Design review of an antibody Fv against a HIT domain-containing protein

The target is a histidine triad (HIT) domain-containing protein from Pseudomonadota. Its site combines loop, helix and strand residues near the N-terminus with one face of a helix near the C-terminus.

Target sequence: MFQLHPQLSRDCFAVTSMPLSDLLLMNDAQFPWLILVPRVEEAREIIDLSFSEQQTLWRESAWVSEILRDDFKAHKLNVAALGNHVPQLHLHHIARQTTDAAWPDPVWGRVQPLAYTKAQAQQRVDFVAQAINEKIRSL

Starting Fv: VH: QVQLVQSGAEVKKPGASVKVSCKAFGYRFAFDDIHWVRQAPGQGLEWVGWINPNLGETNYAQKFQGRVTMTRDTSISTAYMELSRLRSDDTAVYYCARSLTQIYIFDIWGQGTMVTVSS VL: DIQMTQSPSSVSASVGDRVTIACRASESVDGDLNWYQQRPGKAPQLLIYAANNLRSGVPSRFSGSGSGTDFTLTINSLQPEDFATYYCQQNYIDSVTFGGGTKLEIK

The predicted pose of the binder on its target:
Amino acid sequence: MFQLHPQLSRDCFAVTSMPLSDLLLMNDAQFPWLILVPRVEEAREIIDLSFSEQQTLWRESAWVSEILRDDFKAHKLNVAALGNHVPQLHLHHIARQTTDAAWPDPVWGRVQPLAYTKAQAQQRVDFVAQAINEKIRSL
Amino acid sequence: QVQLVQSGAEVKKPGASVKVSCKAFGYRFAFDDIHWVRQAPGQGLEWVGWINPNLGETNYAQKFQGRVTMTRDTSISTAYMELSRLRSDDTAVYYCARSLTQIYIFDIWGQGTMVTVSS
Amino acid sequence: DIQMTQSPSSVSASVGDRVTIACRASESVDGDLNWYQQRPGKAPQLLIYAANNLRSGVPSRFSGSGSGTDFTLTINSLQPEDFATYYCQQNYIDSVTFGGGTKLEIK
Repeated sequence: MFQLHPQLSRDCFAVTSMPLSDLLLMNDAQFPWLILVPRVEEAREIIDLSFSEQQTLWRESAWVSEILRDDFKAHKLNVAALGNHVPQLHLHHIARQTTDAAWPDPVWGRVQPLAYTKAQAQQRVDFVAQAINEKIRSL
Repeated sequence: QVQLVQSGAEVKKPGASVKVSCKAFGYRFAFDDIHWVRQAPGQGLEWVGWINPNLGETNYAQKFQGRVTMTRDTSISTAYMELSRLRSDDTAVYYCARSLTQIYIFDIWGQGTMVTVSS
Repeated sequence: DIQMTQSPSSVSASVGDRVTIACRASESVDGDLNWYQQRPGKAPQLLIYAANNLRSGVPSRFSGSGSGTDFTLTINSLQPEDFATYYCQQNYIDSVTFGGGTKLEIK
């Protein structure tokens, strides 16, 4: 039975479910940072997914990327699967700005996380969930 | 649509236990915390505690420590609250409600389950 | 525990009136104060979170204000569907306490 890794559950807010993946918001208010976690037992790498699953993941990643580009006005997107600490397959999507706290470096190991306030977390989760649901409906 | 659906009304005698269920629809059950809140007839709202469905962690209001147990079954998207050693002042409508983990803002509520404790 | 006191316990008003409901915390909760509406026989519904943020779909005649210990819910131009009981709830840090409720009745 698929279960979200405890570290992801601890570090993130849940946003919504997508056809293949759970969508999470990383609890760091300095970056709009969304994570796709395919609901596939024992998946560690993208190649552990079937071809059909990989196609679905790519579509989901495109929806997330569009939100970050268009609604969060990202200057650049960073998209990565880094599994050394959390081996469960998860795909990061981060909206980068030339003025953000870590530019031009990757966000990992660069700055201390800044937690969302309760209002900010609720607002951002609600906004992203609604935007994703609209994309799913338009299929 | 997102909703929480609770089990039906219960009538119990003092000293018994009751187990109320709360089934989630329209979202990933493991995502958010489930809180329990009760309301005695004609009275206000009283927080009982929460469970995190993914991790199974719980936190109970001090008043209910030792009498309440919250559990879940993620395979059927259902949370449970069991209250033991019932007494007449446990008569209330018991609600489940959803919140982002550690945020405690209740955006979706179940319809409520009436628990009546009488001899 | 943080005690939440609502006033008044009940208020009578007419359609079109402006009503204010107060909520006072026994110690500061910063802006961590939410408002719920409960119609008779129904579950509570979230109206306002974090003192002044309207939940999506809630009519703009509802507004919240305050910080620290003193908070207010205001309803402008009451409608028939607004006659209900209103609860405040603090969520400061890791605690939850509800106010005693304010019943809004038609005059």

Numbering is sequential along each chain. Binder residues are marked heavy or light, and all others belong to the target. Every complex here is a computed model, and every binding outcome is a prediction rather than a measurement.

The first mutant is heavy p.Asn54Asp, in CDR-H2, where the asparagine hydrogen bonds to the backbone of Leu4 and, through its own backbone, to Gln3. The predicted binding call is a large loss, and the starting design remains the current lead. The mutant cannot be placed reliably on the target, so its contacts are unknown. Aspartate keeps the shape but replaces a hydrogen-bond donor with a charged acceptor, probably a poor partner for this stretch of backbone.

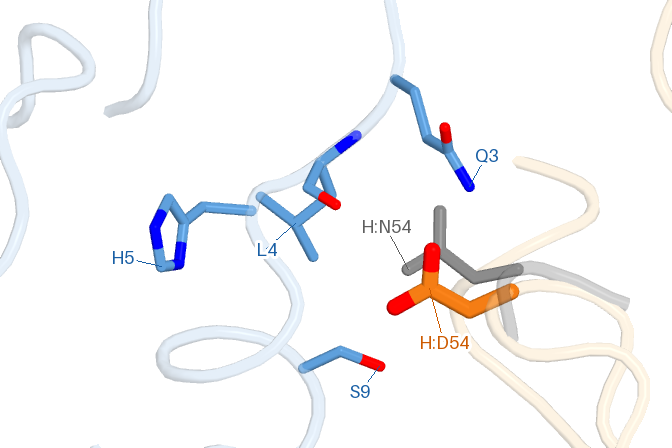
Heavy p.Asn54Asp laid onto the earlier pose, with the old side chain gray, the new one orange, and target Gln3, Leu4, His5 and Ser9 blue. Here and below, any dashes link polar atoms that lie close in one sampled model; some don't hold up in repeat predictions, and the text doesn't count them.

Light p.Asp32Gly removes a CDR-L1 side chain that only grazes Lys118. The bottom line is much poorer predicted binding, and the aspartate stays. Again the model settles on no dependable pose. So slight a contact does not explain the loss, though the acid may attract the lysine at a distance, or glycine may loosen the loop.

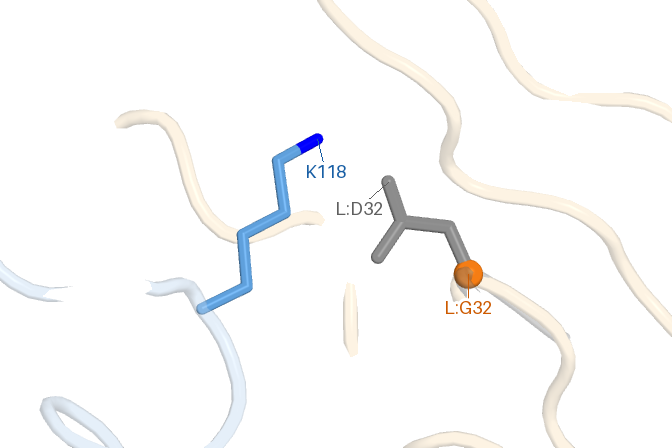
Light p.Asp32Gly laid onto the earlier pose, beside target Lys118.

Light p.Ile93Thr changes a CDR-L3 residue whose backbone hydrogen bonds to Lys118. The mutation is predicted to be favorable for binding and enters the current lead. Threonine only brushes Lys118 and the hydrogen bond is gone, so the contacts do not account for the gain. A smaller, polar side chain may be more comfortable at this edge.

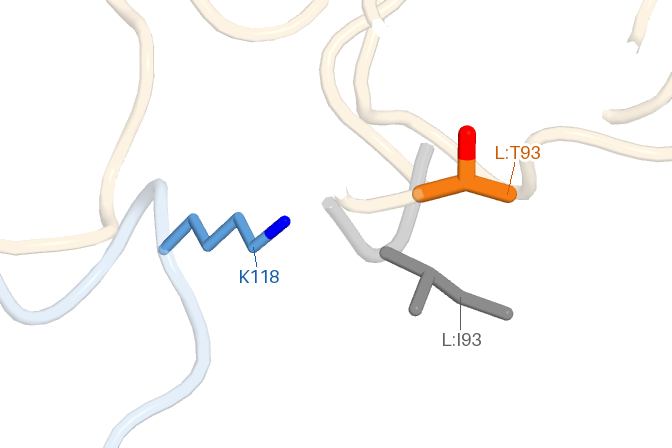
Light p.Ile93Thr beside target Lys118.

Heavy p.Phe31Leu replaces a CDR-H1 ring that rests against Leu4, Ala14 and Asp22. In the modeled complex this is an affinity-enhancing change, and it is carried forward. Leucine meets the same residues, while heavy Leu55 gains contact with Arg10. The smaller hydrophobic side chain probably fits this patch better and may let the neighboring loop settle closer.

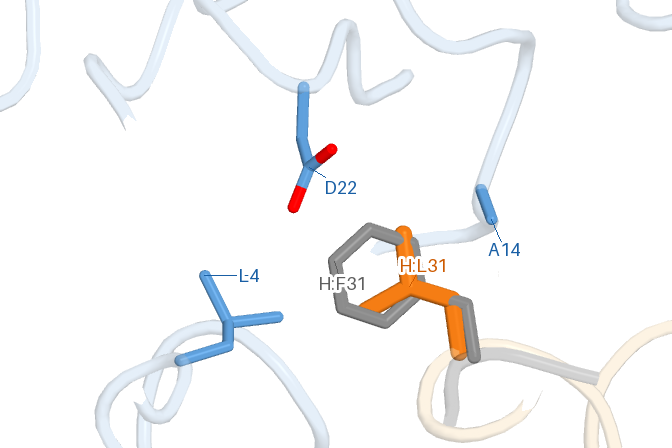
Heavy p.Phe31Leu with target Leu4, Ala14 and Asp22.

Heavy p.Thr101Tyr enlarges a CDR-H3 residue in marginal contact with Phe13. With this mutation the complex is expected to form about as readily, so the current lead keeps threonine. The tyrosine lies against Arg10, a contact that may repay only the cost of immobilizing a larger side chain.

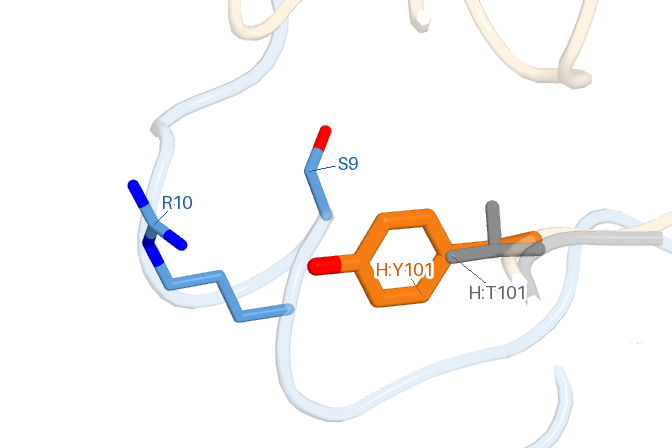
Heavy p.Thr101Tyr with target Ser9 and Arg10.

Light p.Val29Ile adds a carbon to a CDR-L1 residue that has no persistent target contact. Predicted affinity is maintained, and the mutation is not adopted. Isoleucine makes no lasting contact either, consistent with a conservative change outside the interface.

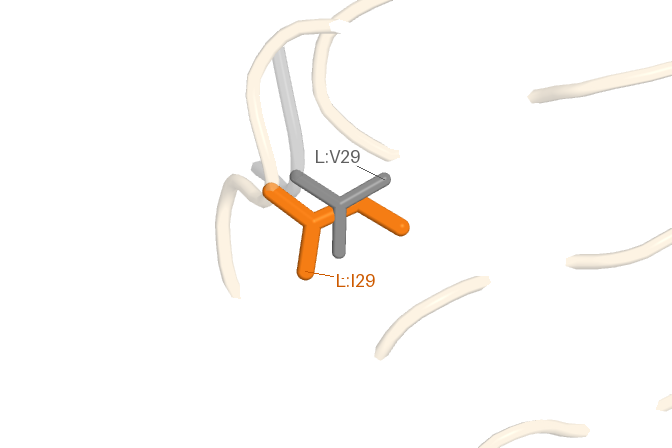
Light p.Val29Ile, with no target residue close enough to be drawn.

Heavy p.Leu55Ile moves the branch point of a CDR-H2 side chain lying against Pro6, Ser9 and Arg10. The computed binding call is essentially no change, and leucine stays. Isoleucine covers the same residues, and heavy Asn54 picks up packing against Leu4. This surface appears to accept either aliphatic shape.

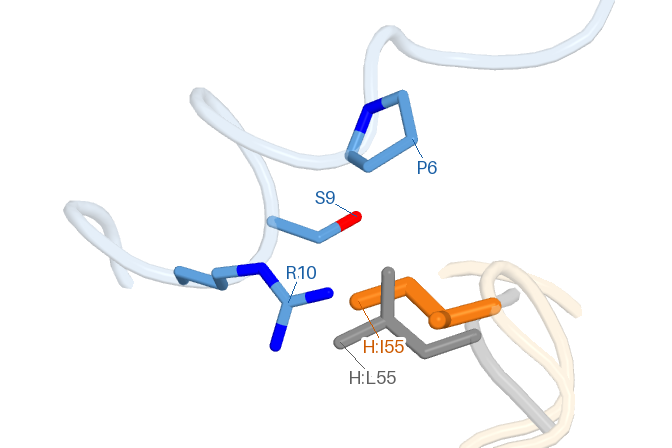
Heavy p.Leu55Ile with target Pro6, Ser9 and Arg10.

Heavy p.Arg28Asn alters a CDR-H1 arginine that contacts Ser17, Asp22 and Arg39, forming a salt bridge with Asp22 while sitting near the like charge of Arg39. The mutation is predicted to be neutral for binding and is left out. Asparagine makes just a hydrogen bond to Asp22. Relief from repulsion plausibly offsets the lost salt bridge and packing.

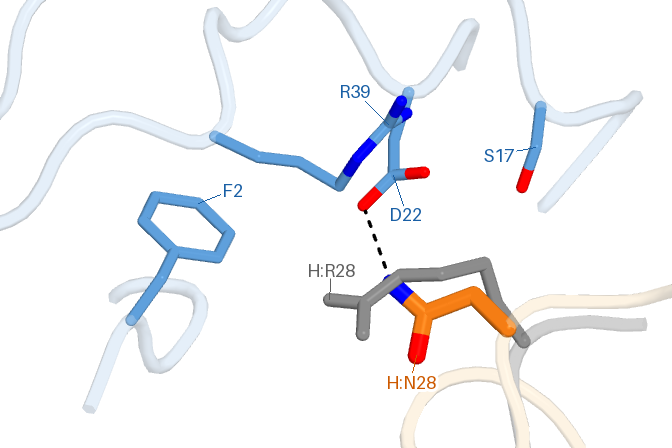
Heavy p.Arg28Asn with target Phe2, Ser17, Asp22 and Arg39.

Light p.Tyr49Leu replaces a framework ring lying on Gln122 and Gln123 of the C-terminal helix. For the modeled complex this is an affinity-reducing change, so tyrosine is retained. Leucine scarcely reaches the glutamines, and heavy Leu55 loses contact with Ser9 and Arg10. A broad, flat ring probably covers these side chains better and may steady the orientation of the whole Fv.

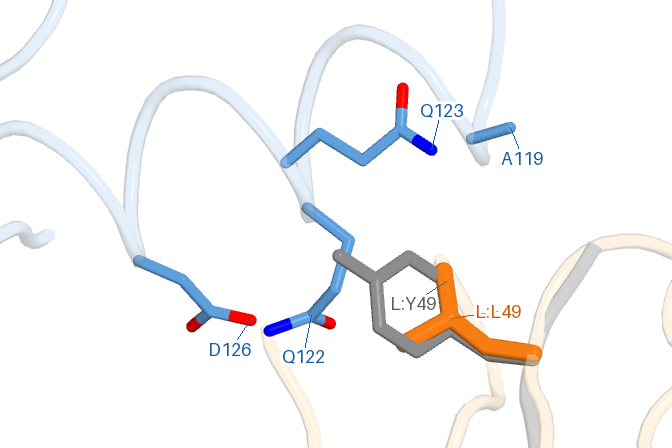
Light p.Tyr49Leu with target Ala119, Gln122, Gln123 and Asp126.

Heavy p.Asn52His changes a CDR-H2 residue that lightly touches Ser9. With histidine here the complex is expected to form more readily, and this mutant becomes the current lead. The Ser9 contact remains faint, but heavy Asn54 now hydrogen bonds to Gln3 through its side chain instead of its backbone, and light Tyr49 gains a hydrogen bond to Asp126. The benefit may therefore be indirect, through a small shift in how the binder sits.

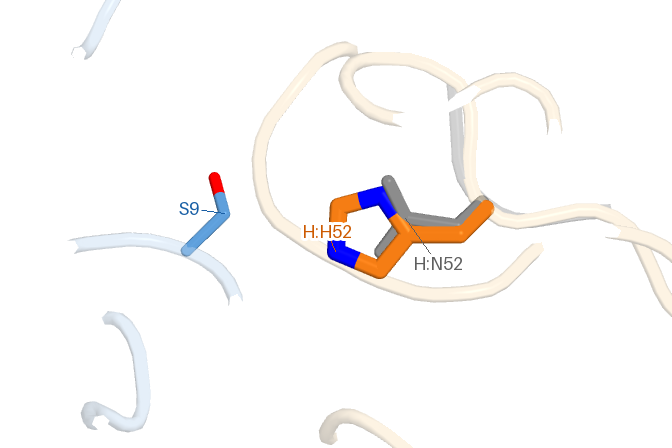
Heavy p.Asn52His beside target Ser9.

Light p.Asn91Asp puts an acid at a CDR-L3 position whose backbone hydrogen bonds to Lys118. The bottom line is poorer computed binding, and asparagine stays. Aspartate keeps the backbone bond and adds packing against Lys118, so the contacts leave the loss unexplained. Partly burying another carboxylate, with light Asp32 already near that lysine, may cost more than the attraction returns.

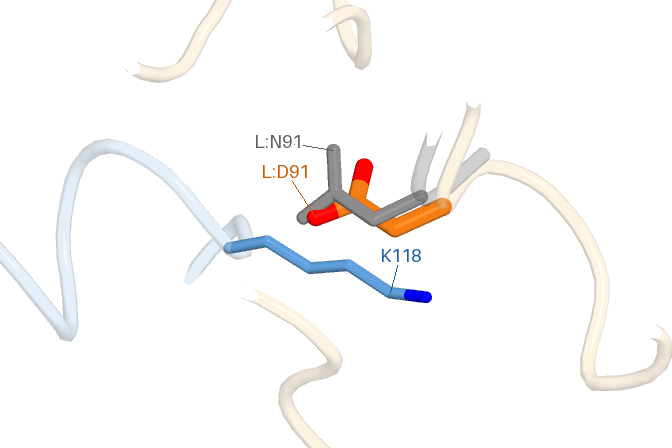
Light p.Asn91Asp beside target Lys118.

Heavy p.Asp32Tyr puts a ring in place of a CDR-H1 acid that just reaches Ala14. Modeled affinity is maintained, and the current lead is unchanged. Tyrosine packs against Ala14, and heavy Ser75 comes into contact with Met1. These additions seem too peripheral to matter much.

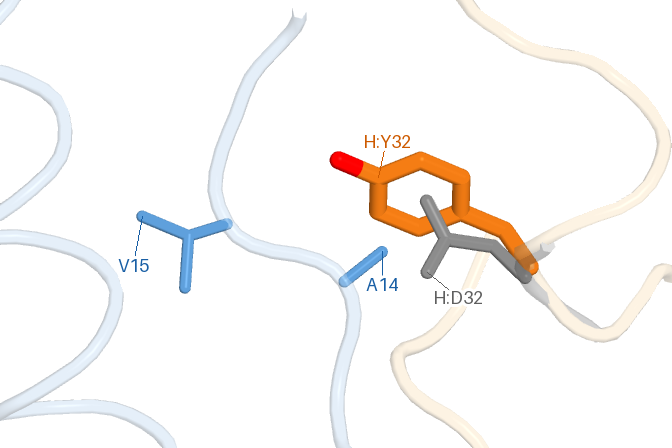
Heavy p.Asp32Tyr with target Ala14 and Val15.

Heavy p.Ile103Asp changes a CDR-H3 side chain that sits against Phe13 and Lys118. The predicted binding call is a large loss, and isoleucine is kept. Aspartate still meets Lys118 but leaves Phe13. Heavy Leu100 gains contact with Phe13 and Ala121, as heavy Ser75 does with Met1. Along the helix, however, heavy Ile105 loses its packing on Gln122, light Asn53 its packing on Gln123, and light Tyr49 its bond to Asp126. The phenyl ring and the hydrocarbon stem of the lysine likely form a nonpolar patch that tolerates a charge badly.

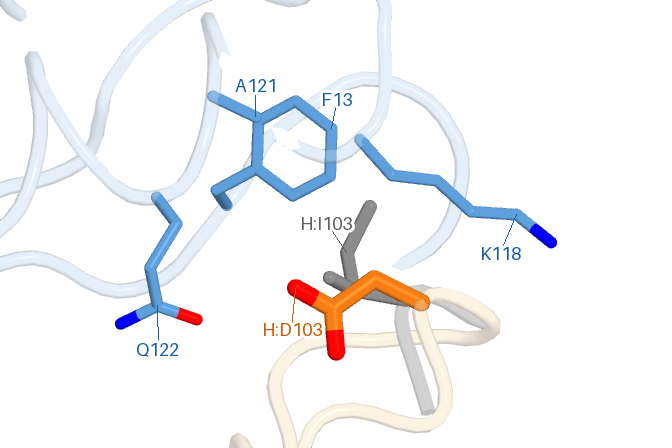
Heavy p.Ile103Asp with target Phe13, Lys118, Ala121 and Gln122.

Light p.Tyr49Phe removes the hydroxyl from the tyrosine that covers Gln122 and Gln123 and hydrogen bonds to Asp126. The mutation is predicted to be neutral for binding and is not taken up. Phenylalanine keeps the packing without the hydrogen bond. Together with the leucine result, this suggests that the ring matters and the bond to Asp126 adds little.

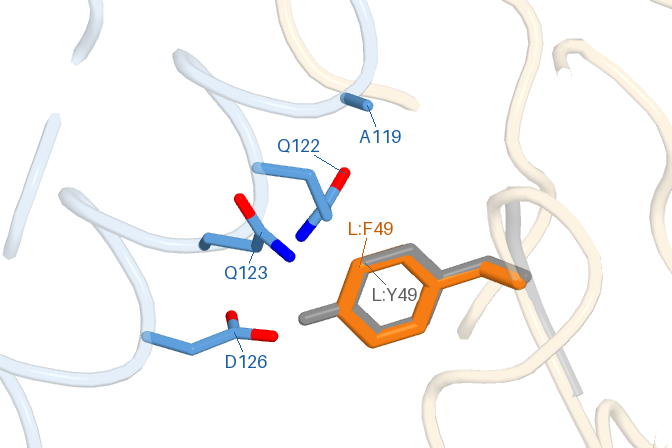
Light p.Tyr49Phe with target Ala119, Gln122, Gln123 and Asp126.

The best design of the series carries heavy p.Phe31Leu/p.Asn52His and light p.Ile93Thr. It ranks far above the starting design in predicted binding, and its interface is modeled with confidence.

Final Fv: VH: QVQLVQSGAEVKKPGASVKVSCKAFGYRFALDDIHWVRQAPGQGLEWVGWIHPNLGETNYAQKFQGRVTMTRDTSISTAYMELSRLRSDDTAVYYCARSLTQIYIFDIWGQGTMVTVSS VL: DIQMTQSPSSVSASVGDRVTIACRASESVDGDLNWYQQRPGKAPQLLIYAANNLRSGVPSRFSGSGSGTDFTLTINSLQPEDFATYYCQQNYTDSVTFGGGTKLEIK

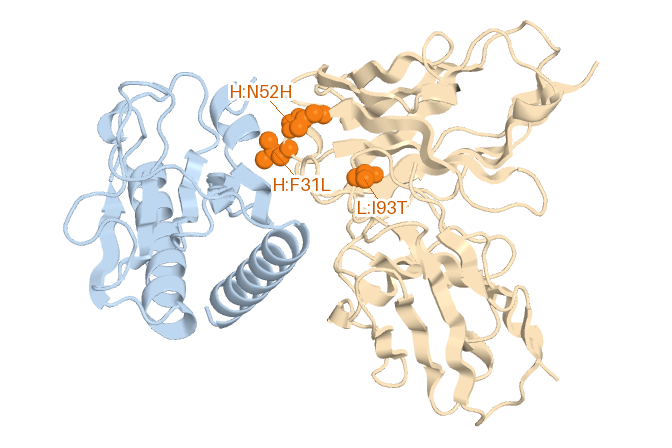
The whole final complex, with the target pale blue, the binder pale orange, and the side chains that differ from the start as orange spheres.

On the N-terminal side of the site, the predictions favor a neutral amide at heavy 54 to hydrogen bond with Gln3, Leu4 and Ser9, with histidine at heavy 52 and leucine or isoleucine at heavy 55. At heavy 31 they prefer leucine to phenylalanine. Toward the C-terminal helix, they favor a hydrophobic residue at heavy 103 against Phe13 and Lys118, and an aromatic ring at light 49 over Gln122 and Gln123. Heavy Leu100, heavy Ile105, light Ala50 and light Asn53 also contact this helix, though no mutant tests them. Around Lys118, the preferred set is light Asp32, light Asn91 and light Thr93.

The predictions argue against aspartate at heavy 54, heavy 103 or light 91, even where a nearby lysine makes an acid look attractive, and against glycine at light 32 or leucine at light 49. Heavy 28, heavy 32, heavy 101 and light 29 each tolerate the substitution tried, with no predicted gain in binding.